# Strand and helix contacts between a minibinder and a serine hydrolase family protein

The starting design was an 81-residue minibinder that rested a strand and a helix against its target, a serine hydrolase family protein. All structures and effects described here were computed, and none came from a binding experiment.

Target sequence: MINEKINCIIIHGCPSKREEMMNLADRTFDKHWMPWIREKLEAQGTGVEIPMMPTPWEPVYEDYKKEFEKYTINENTVLIGHSCGCSFLVRWLGETKREISKLILVAPWKIANDASELEKAFYEFPIDKSIKDRVKKIIFFTSNNEERDGKEGLKMFHGAIGGQIINLEGRGHYVMRHMGTHEFPELLEVVSND

Starting design: STATLTLQSGASIIVFIVEVEGTEEAPVITVKRRRLDASADSEDATEDERAEADRNDAEARRILFRRINALDPAGFAARYQ

Here is the predicted structure of the unmutated complex.
């Protein structure tokens, strides 16, 4: 029926090519806080998808788009990105002009390695300012000890699309090794709160 | 502006210092946390004591963000300065 339920889609970050050869259970990019937040949200009745994006060590926007569009996306959807996943989501919203409920960008990234044409192709897209009018709430998570390029990318996104910045202490790039925990209660409250 | 919220969760006393900057349309919230009871950080703390402190910390962070969400950043800063 119409507007049946709120659903959540989480787009993970981009690992180094080293992870291509690792067993699935040992790969890091789809771990961190993501299994924890899925467990908590599903316990509250929210459907959560964490798509395995294709070749995330060498991301290609059109391949990401093809995988992402297999899932239900509508005006009640909550989209959560981590790192490079943030760039994918922002580009997708900009190009498709879609409307969603919330966009939550955890440790966003937009700075390409100058020597990598592949990274430039993925990261160097214009940010569509109309996103601020098509998303009911935009929230960024950053940290005092985020990398310089991460802070610069955040400024680019936030300057274009606005939203609330939540700056937490000691979270680094929001990966398990930096956070020291899989738990992310602040994210849970932001997703769950209207 | 700067807000301070002190919460007691179990045996833990946790102080959040919340700085609110930016514009009304694009606020920036910085959260700093201090725990006044460091018993769980002690090398003598048991696994149960560490787990309880972690639960108290997670509950305190949850309460903080529920209050921020209920008021908006500027309202929260005014209420708890």
């Amino acid at each position: 029926m119409i507007n049946e339920k709120i659903n959540c889609i989480i787009i993970h970050g981009c690992p180094s090519k080293r992870e291509e050869m690792m067993n699935l259970a040992d790969r890091t990019f789809d771990k961190h806080w993501m299994p924890w937040i899925r467990e908590k949200l599903e316990a509250q009745g929210t459907g959560v998808e964490i798509p395995m994006m294709p070749t995330p060590w060498e991301p290609v926007y059109e391949d990401y788009k093809k995988e992402f569009e297999k899932y239900t996306i509508n005006e009640n959807t909550v989209l959560i990105g981590h790192s490079c996943g943030c760039s994918f989501l922002v580009r997708w919203l900009g190009e498709t002009k879609r409307e969603i409920s919330k966009l939550i960008l955890v440790a966003p990234w937009k700075i390409a390695n100058d020597a990598s044409e592949l990274e430039k192709a993925f990261y160097e897209f214009p940010i569509d300012k109309s996103i601020k009018d098509r998303v009911k709430k935009i929230i960024f998570f950053t940290s005092n000890n985020e990398e310089r390029d991460g802070k610069e990318g955040l400024k680019m996104f936030h300057g274009a699309i606005g939203g609330q910045i939540i700056n937490l202490e000691g979270r680094g790039h929001y990966v398990m090794r930096h956070m020291g925990t899989h738990e992310f209660p602040e994210l849970l409250e932001v997703v769950s709160n209207d | 502006s700067t807000a301070t919220l002190t919460l007691q969760s179990g045996a833990s006393i946790i102080v959040f210092i919340v700085e609110v900057e930016g514009t009304e349309e694009a606020p920036v919230i910085t959260v700093k946390r201090r725990r006044l009871d460091a018993s769980a950080d002690s090398e003598d703390a048991t696994e149960d004591e560490r787990a309880e402190a972690d639960r108290n910390d997670a509950e305190a962070r949850r309460i903080l963000f529920r209050r921020i969400n209920a008021l908006d950043p500027a309202g929260f800063a005014a209420r708890y300065q």

The binder's third strand ran beside a target strand, with the backbones of binder P27, I29 and V31 hydrogen-bonded to target I165 and N167. Binder helix 1 covered a neighbouring acidic surface, where its R61 formed a salt bridge with target E186, and its R62 and R66 with target E189. Binder F65 lay against target I166, E186 and E189, and binder N69 against target N193.

Each step mutated the binder and was compared with the best design so far. Mutations were carried forward only when the variant ranked higher.

## The acidic surface and the paired strand

In step 1, the helix mutation R66M was predicted to impair binding severely. The arginine had rested against target E189 and paired with its charge, whereas the methionine variant could not be placed reliably on the target. Methionine cannot form that salt bridge, but the result did not distinguish the loss of arginine from a problem with methionine itself.

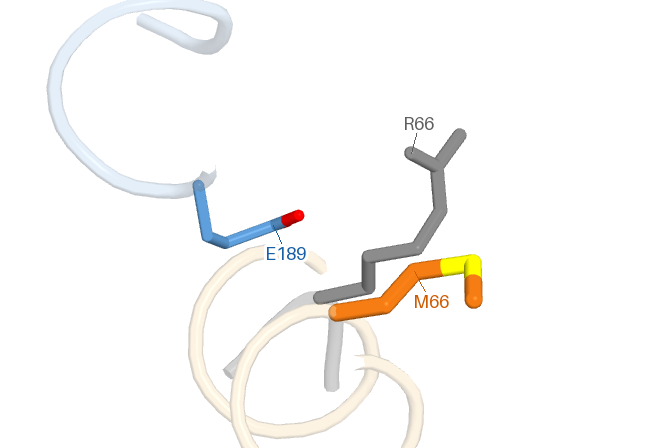
R66M beside target E189, with the old side chain in gray, the new one in orange and the target in blue. Only one of the repeated predictions is pictured each time, with dashes for its possible hydrogen bonds; some don't hold up in repeat predictions, and the text doesn't count them.

Step 2 introduced A26N in the loop before strand 3, and predicted affinity increased greatly. Alanine had only grazed target H158 and G163, while asparagine hydrogen-bonded to the G163 backbone, plausibly anchoring the entrance to the strand. Hydrogen bonds also appeared from binder V31 and N69 to the backbones of target E169 and E189, respectively. A26N was carried forward.

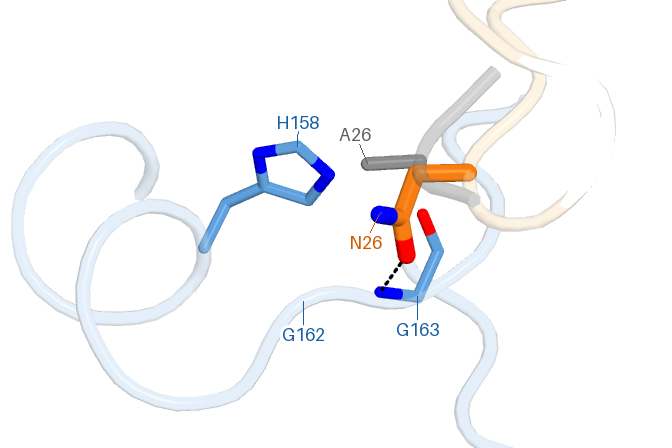
A26N with target H158, G162 and G163.

V31H, in step 3, ranked far lower. This strand valine had made backbone hydrogen bonds with target N167 and E169 and leaned on L168; with histidine, no dependable binding arrangement emerged. Valine favors an extended backbone, and a larger, polar ring probably suited both the strand and the adjacent leucine less well.

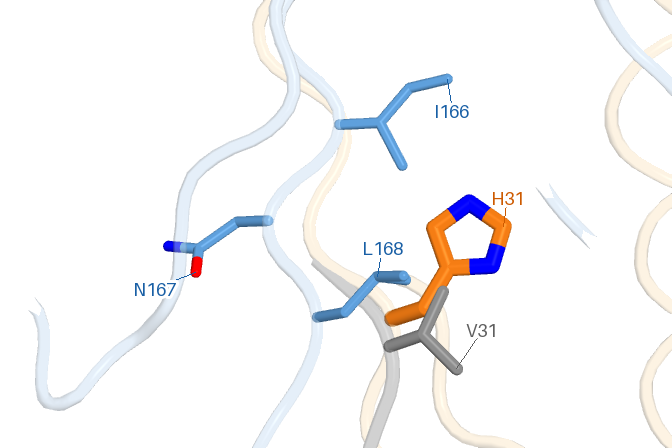
V31H with target I166, N167 and L168.

With P27V in step 4, predicted binding was sharply reduced. Like proline, valine touched target Q164 and paired with the I165 backbone, so the contacts did not explain the loss. Proline's ring may have held the start of strand 3 in a shape suited to pairing.

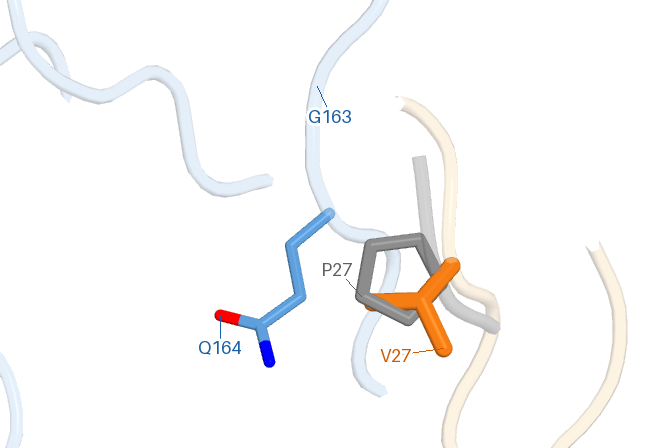
P27V beside target G163 and Q164.

Step 5, N26D, left predicted binding essentially unchanged. Aspartate preserved the loop's hydrogen bond to the backbone of target G163 and also lay against G162 and G163. The site appeared to accept a short polar side chain whether neutral or charged, and N26 stayed.

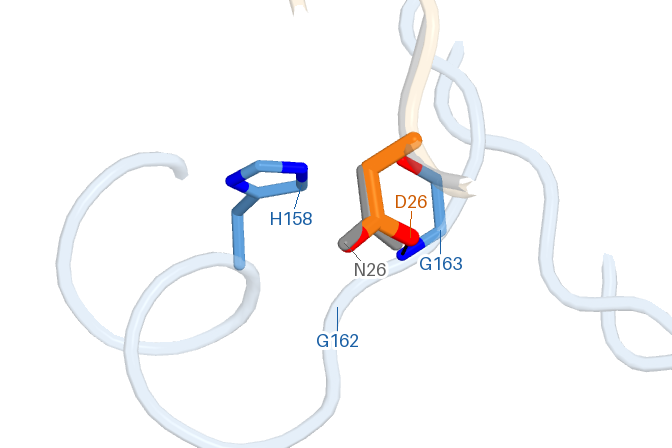
N26D with target H158, G162 and G163.

## The helix face and the strand beside it

Step 6 combined P27L in the strand with N69D in the helix, and the variant ranked far lower. Proline had contacted target Q164 and I165, while asparagine had touched target N193 and hydrogen-bonded to the E189 backbone. The variant's position on the target was uncertain. Leucine lacks proline's rigidity, and aspartate cannot ordinarily donate a side-chain hydrogen bond, so either mutation could have contributed.

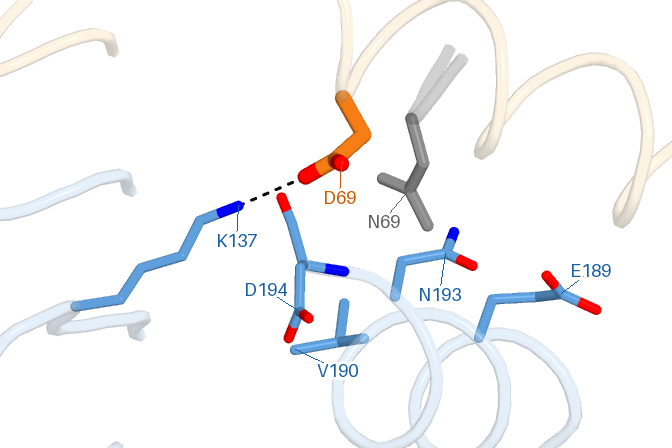
N69D among target K137, E189, V190, N193 and D194.

Predicted affinity decreased steeply with R61L in step 7. Leucine still lay against target P185 and E186, but the salt bridge to E186 was gone. Binder V31 and N69 also lost their hydrogen bonds to target E169 and E189, and binder F65 lost contact with target L168. Arginine's pairing with E186 seemed to outweigh any repulsion from nearby target R171.

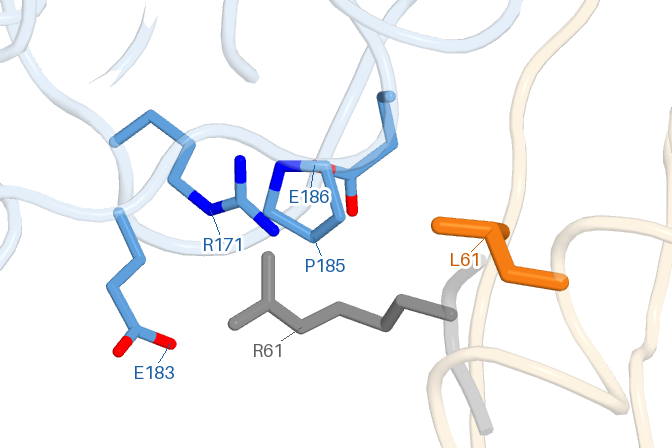
R61L with target R171, E183, P185 and E186.

In step 8, F65R was predicted to impair binding greatly. Phenylalanine had reached from the binder helix to target I166, L168, E186 and E189, and its replacement gave no reliable complex. Despite the glutamates, this spot probably called for a flat, nonpolar ring that could cover both their carbon chains and the hydrophobic strand residues.

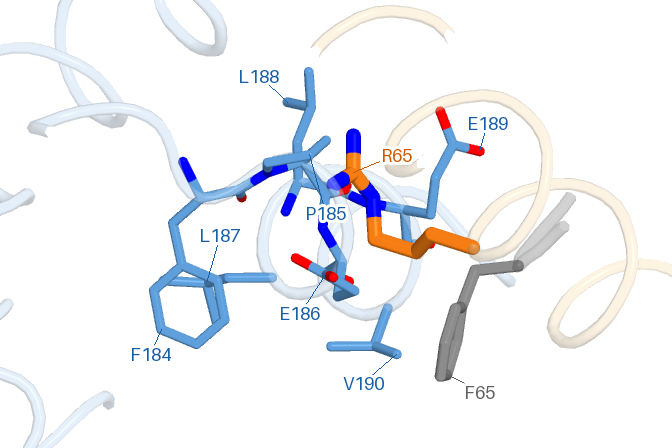
F65R, with the variant laid onto the earlier design's pose, near target residues F184 to V190.

P27I ranked lower in step 9. Isoleucine kept the backbone hydrogen bond to target I165 but no longer rested on Q164, and a new backbone bond between binder E25 and target G163 did not make up the difference. Both valine and isoleucine generally suit strands, so their results suggested a specific preference for proline's shape.

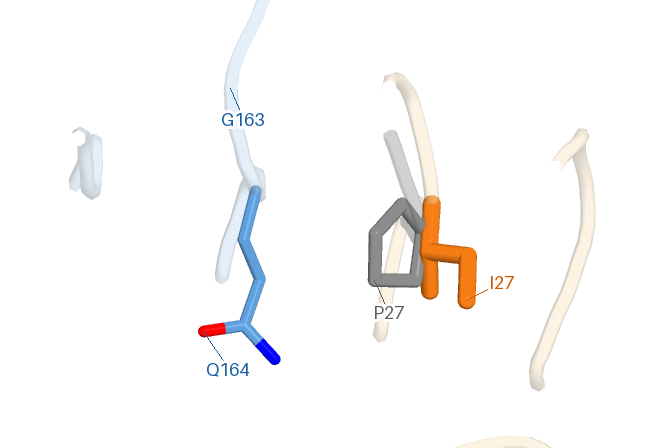
P27I beside target G163 and Q164.

Step 10 paired V28I with K32R on strand 3, and predicted affinity was about the same. Binder position 28 still touched target I165, and position 32 still touched target E169. Each mutation conserved the character of its side chain, hydrophobic or basic, which may explain the tolerance. Neither was kept.

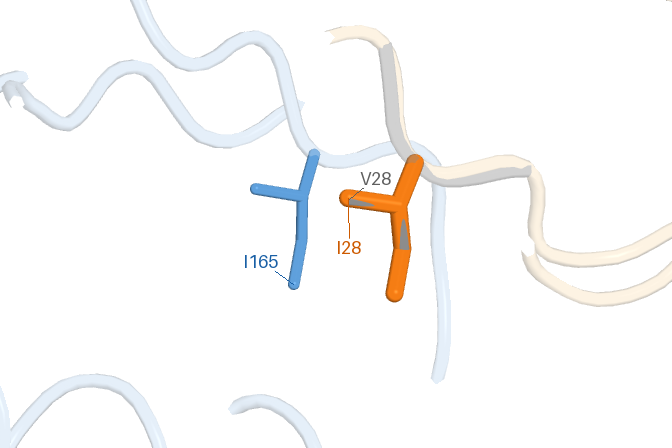
V28I against target I165.

With F65W in step 11, predicted affinity was much lower. Phenylalanine had fitted among target I166, L168, E186 and E189, but the tryptophan variant had no well-defined placement. Aromatic character alone was apparently insufficient. Together with F65R, this suggested a site sensitive to size and shape as well as polarity.

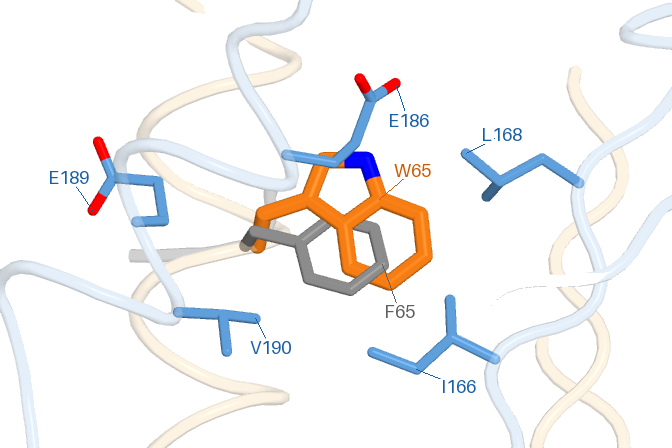
F65W among target I166, L168, E186, E189 and V190.

## The periphery of the interface

Step 12 made the helix mutation D57S, which ranked far lower. The aspartate had no persistent contact with the target, yet the serine variant could not be positioned with confidence. Interface contacts offered no explanation, although D57 may have supported the helix or nearby basic side chains within the binder.

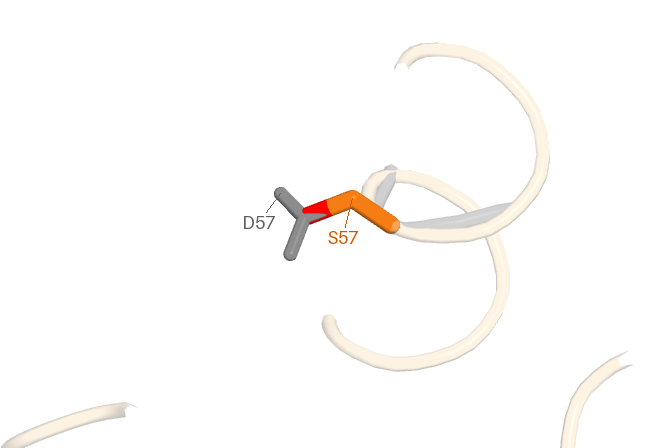
D57S, with no target residue close enough to be drawn.

In step 13, S9V in strand 1 and D54R in the helix were together predicted to improve binding. Neither position steadily touched the target before or after, and the backbone bond between binder V31 and target E169 was lost. The benefit may have come through the binder's own fold and could not be assigned to either mutation alone. Both joined A26N in the best design so far.

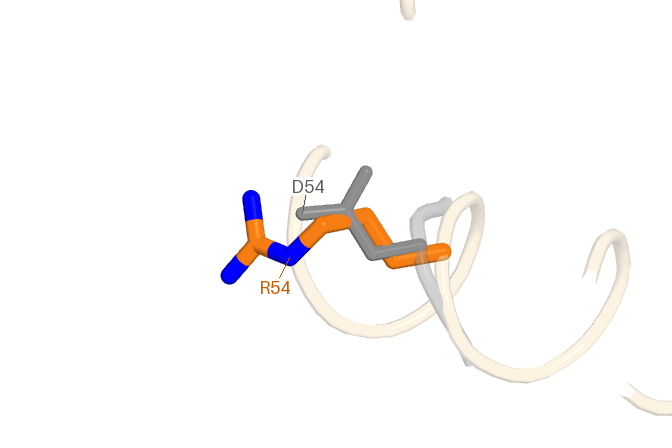
D54R, with no target residue near enough to appear.

## The charged contacts and the ends of the strand

Step 14 combined R61Y and R62H, and predicted binding was greatly reduced. Tyrosine stayed against target P185 and E186 and hydrogen-bonded to R171, while histidine hydrogen-bonded to target E189. The arginines' salt bridges disappeared, as did the contacts of binder F65 with target L168 and of binder N69 with target E189 and N193. Hydrogen bonds seemed a poor substitute for charge pairing, although the effects of the mutations were not separated.

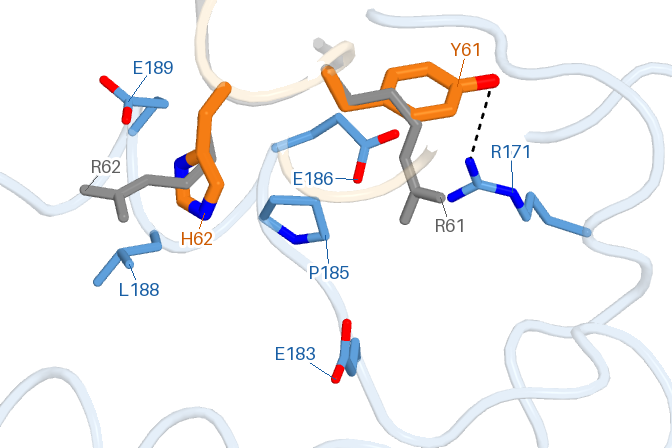
R61Y and R62H with target R171, E183, P185, E186, L188 and E189.

N26D was tried again in step 15 and ranked about level with the best design so far. Asparagine and aspartate each touched target G162 and hydrogen-bonded to the G163 backbone, consistent with their earlier equivalence. The loop retained asparagine.

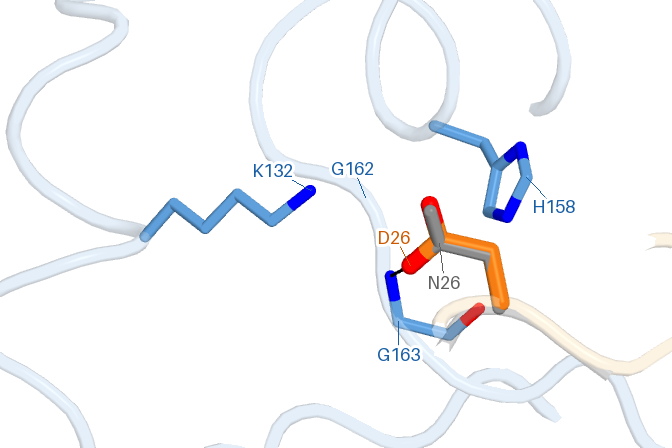
N26D with target K132, H158, G162 and G163.

In step 16, R61Q lowered predicted affinity substantially. Glutamine hydrogen-bonded to target R171 and still touched E186, but gave up the salt bridge and the contact with P185. A new salt bridge between binder R34 and target E169 did not compensate. Every replacement tried at position 61 had removed the positive charge, which pointed to pairing with target E186 as the important feature.

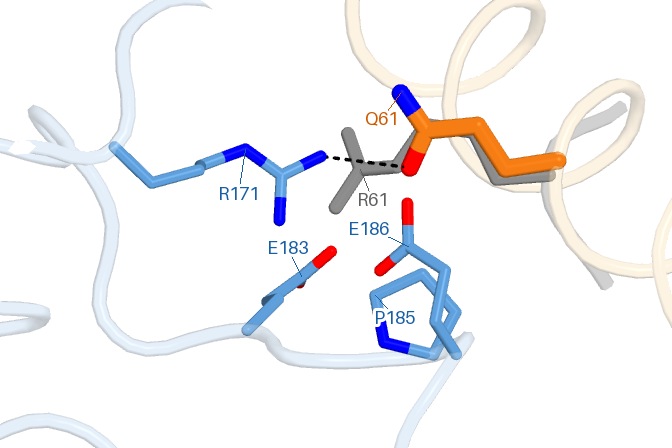
R61Q with target R171, E183, P185 and E186.

Predicted affinity increased with R33A in step 17. This strand 3 position hydrogen-bonded to target E169 through its own backbone, and alanine did the same, so the contacts did not account for the gain. Removing a long, charged side chain may have eased crowding or repulsion within the binder. R33A was carried forward.

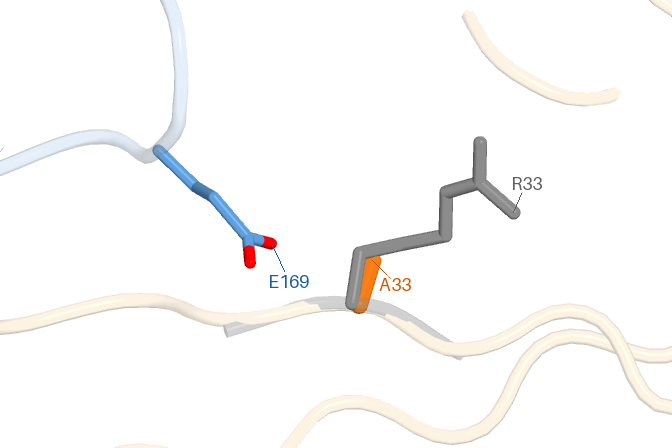
R33A beside target E169.

Step 18, R66A, left predicted binding about the same and was not retained. Alanine only brushed target E189, where arginine had formed a salt bridge. Binder R62 lost contact with target P185, while binder V31 regained its backbone bond to target E169. The salt bridge thus appeared dispensable here, and the large penalty for R66M may have reflected methionine itself or the earlier sequence background.

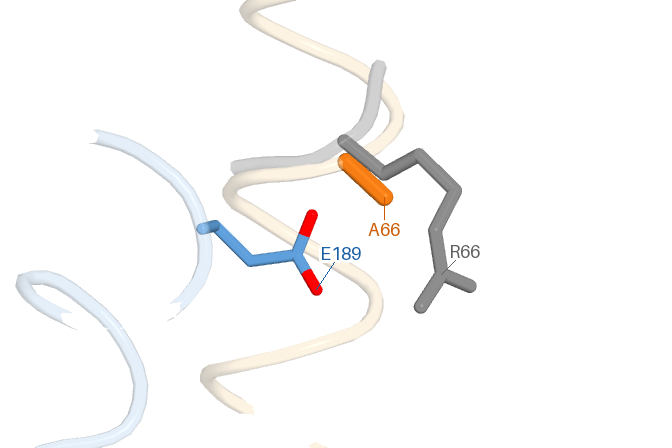
R66A beside target E189.

## The interface as a whole

The best design overall came from step 17 and carried S9V, A26N, R33A and D54R. It ranked far higher than the starting design, and its interface was predicted with confidence.

Final design: STATLTLQVGASIIVFIVEVEGTEENPVITVKARRLDASADSEDATEDERAEARRNDAEARRILFRRINALDPAGFAARYQ

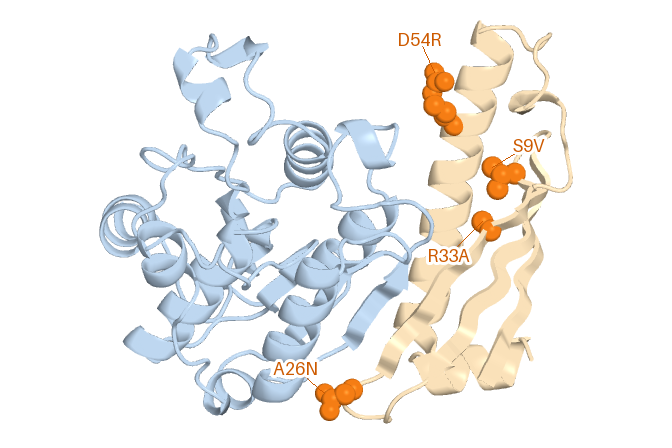
The final complex, with the target in pale blue, the binder in pale orange and the side chains that differ from the start as orange spheres.

Against this target, the predictions favored a binder strand paired with the backbone of target I165 and N167, with proline at binder position 27 and a compact, hydrophobic valine at 31. In the preceding loop, they favored asparagine or aspartate at 26, able to hydrogen-bond to target G163. Conservative mutations at binder positions 28 and 32 were tolerated together, and alanine was preferred to arginine at 33.

On the binder helix, the predictions favored arginine at 61 to pair with target E186, and phenylalanine at 65 to cover target I166 and L168. Binder R62 and N69 engaged target E189 and seemed worth keeping, although neither was changed alone. Position 66 accepted alanine in the final background. Away from the target, D57 was preferred to serine, and V9 with R54 was favored as a pair. The changes to avoid, on these predictions, were aliphatic replacements for P27, histidine at 31, neutral residues at 61, a charged or larger side chain at 65 and, at least in the starting background, methionine at 66.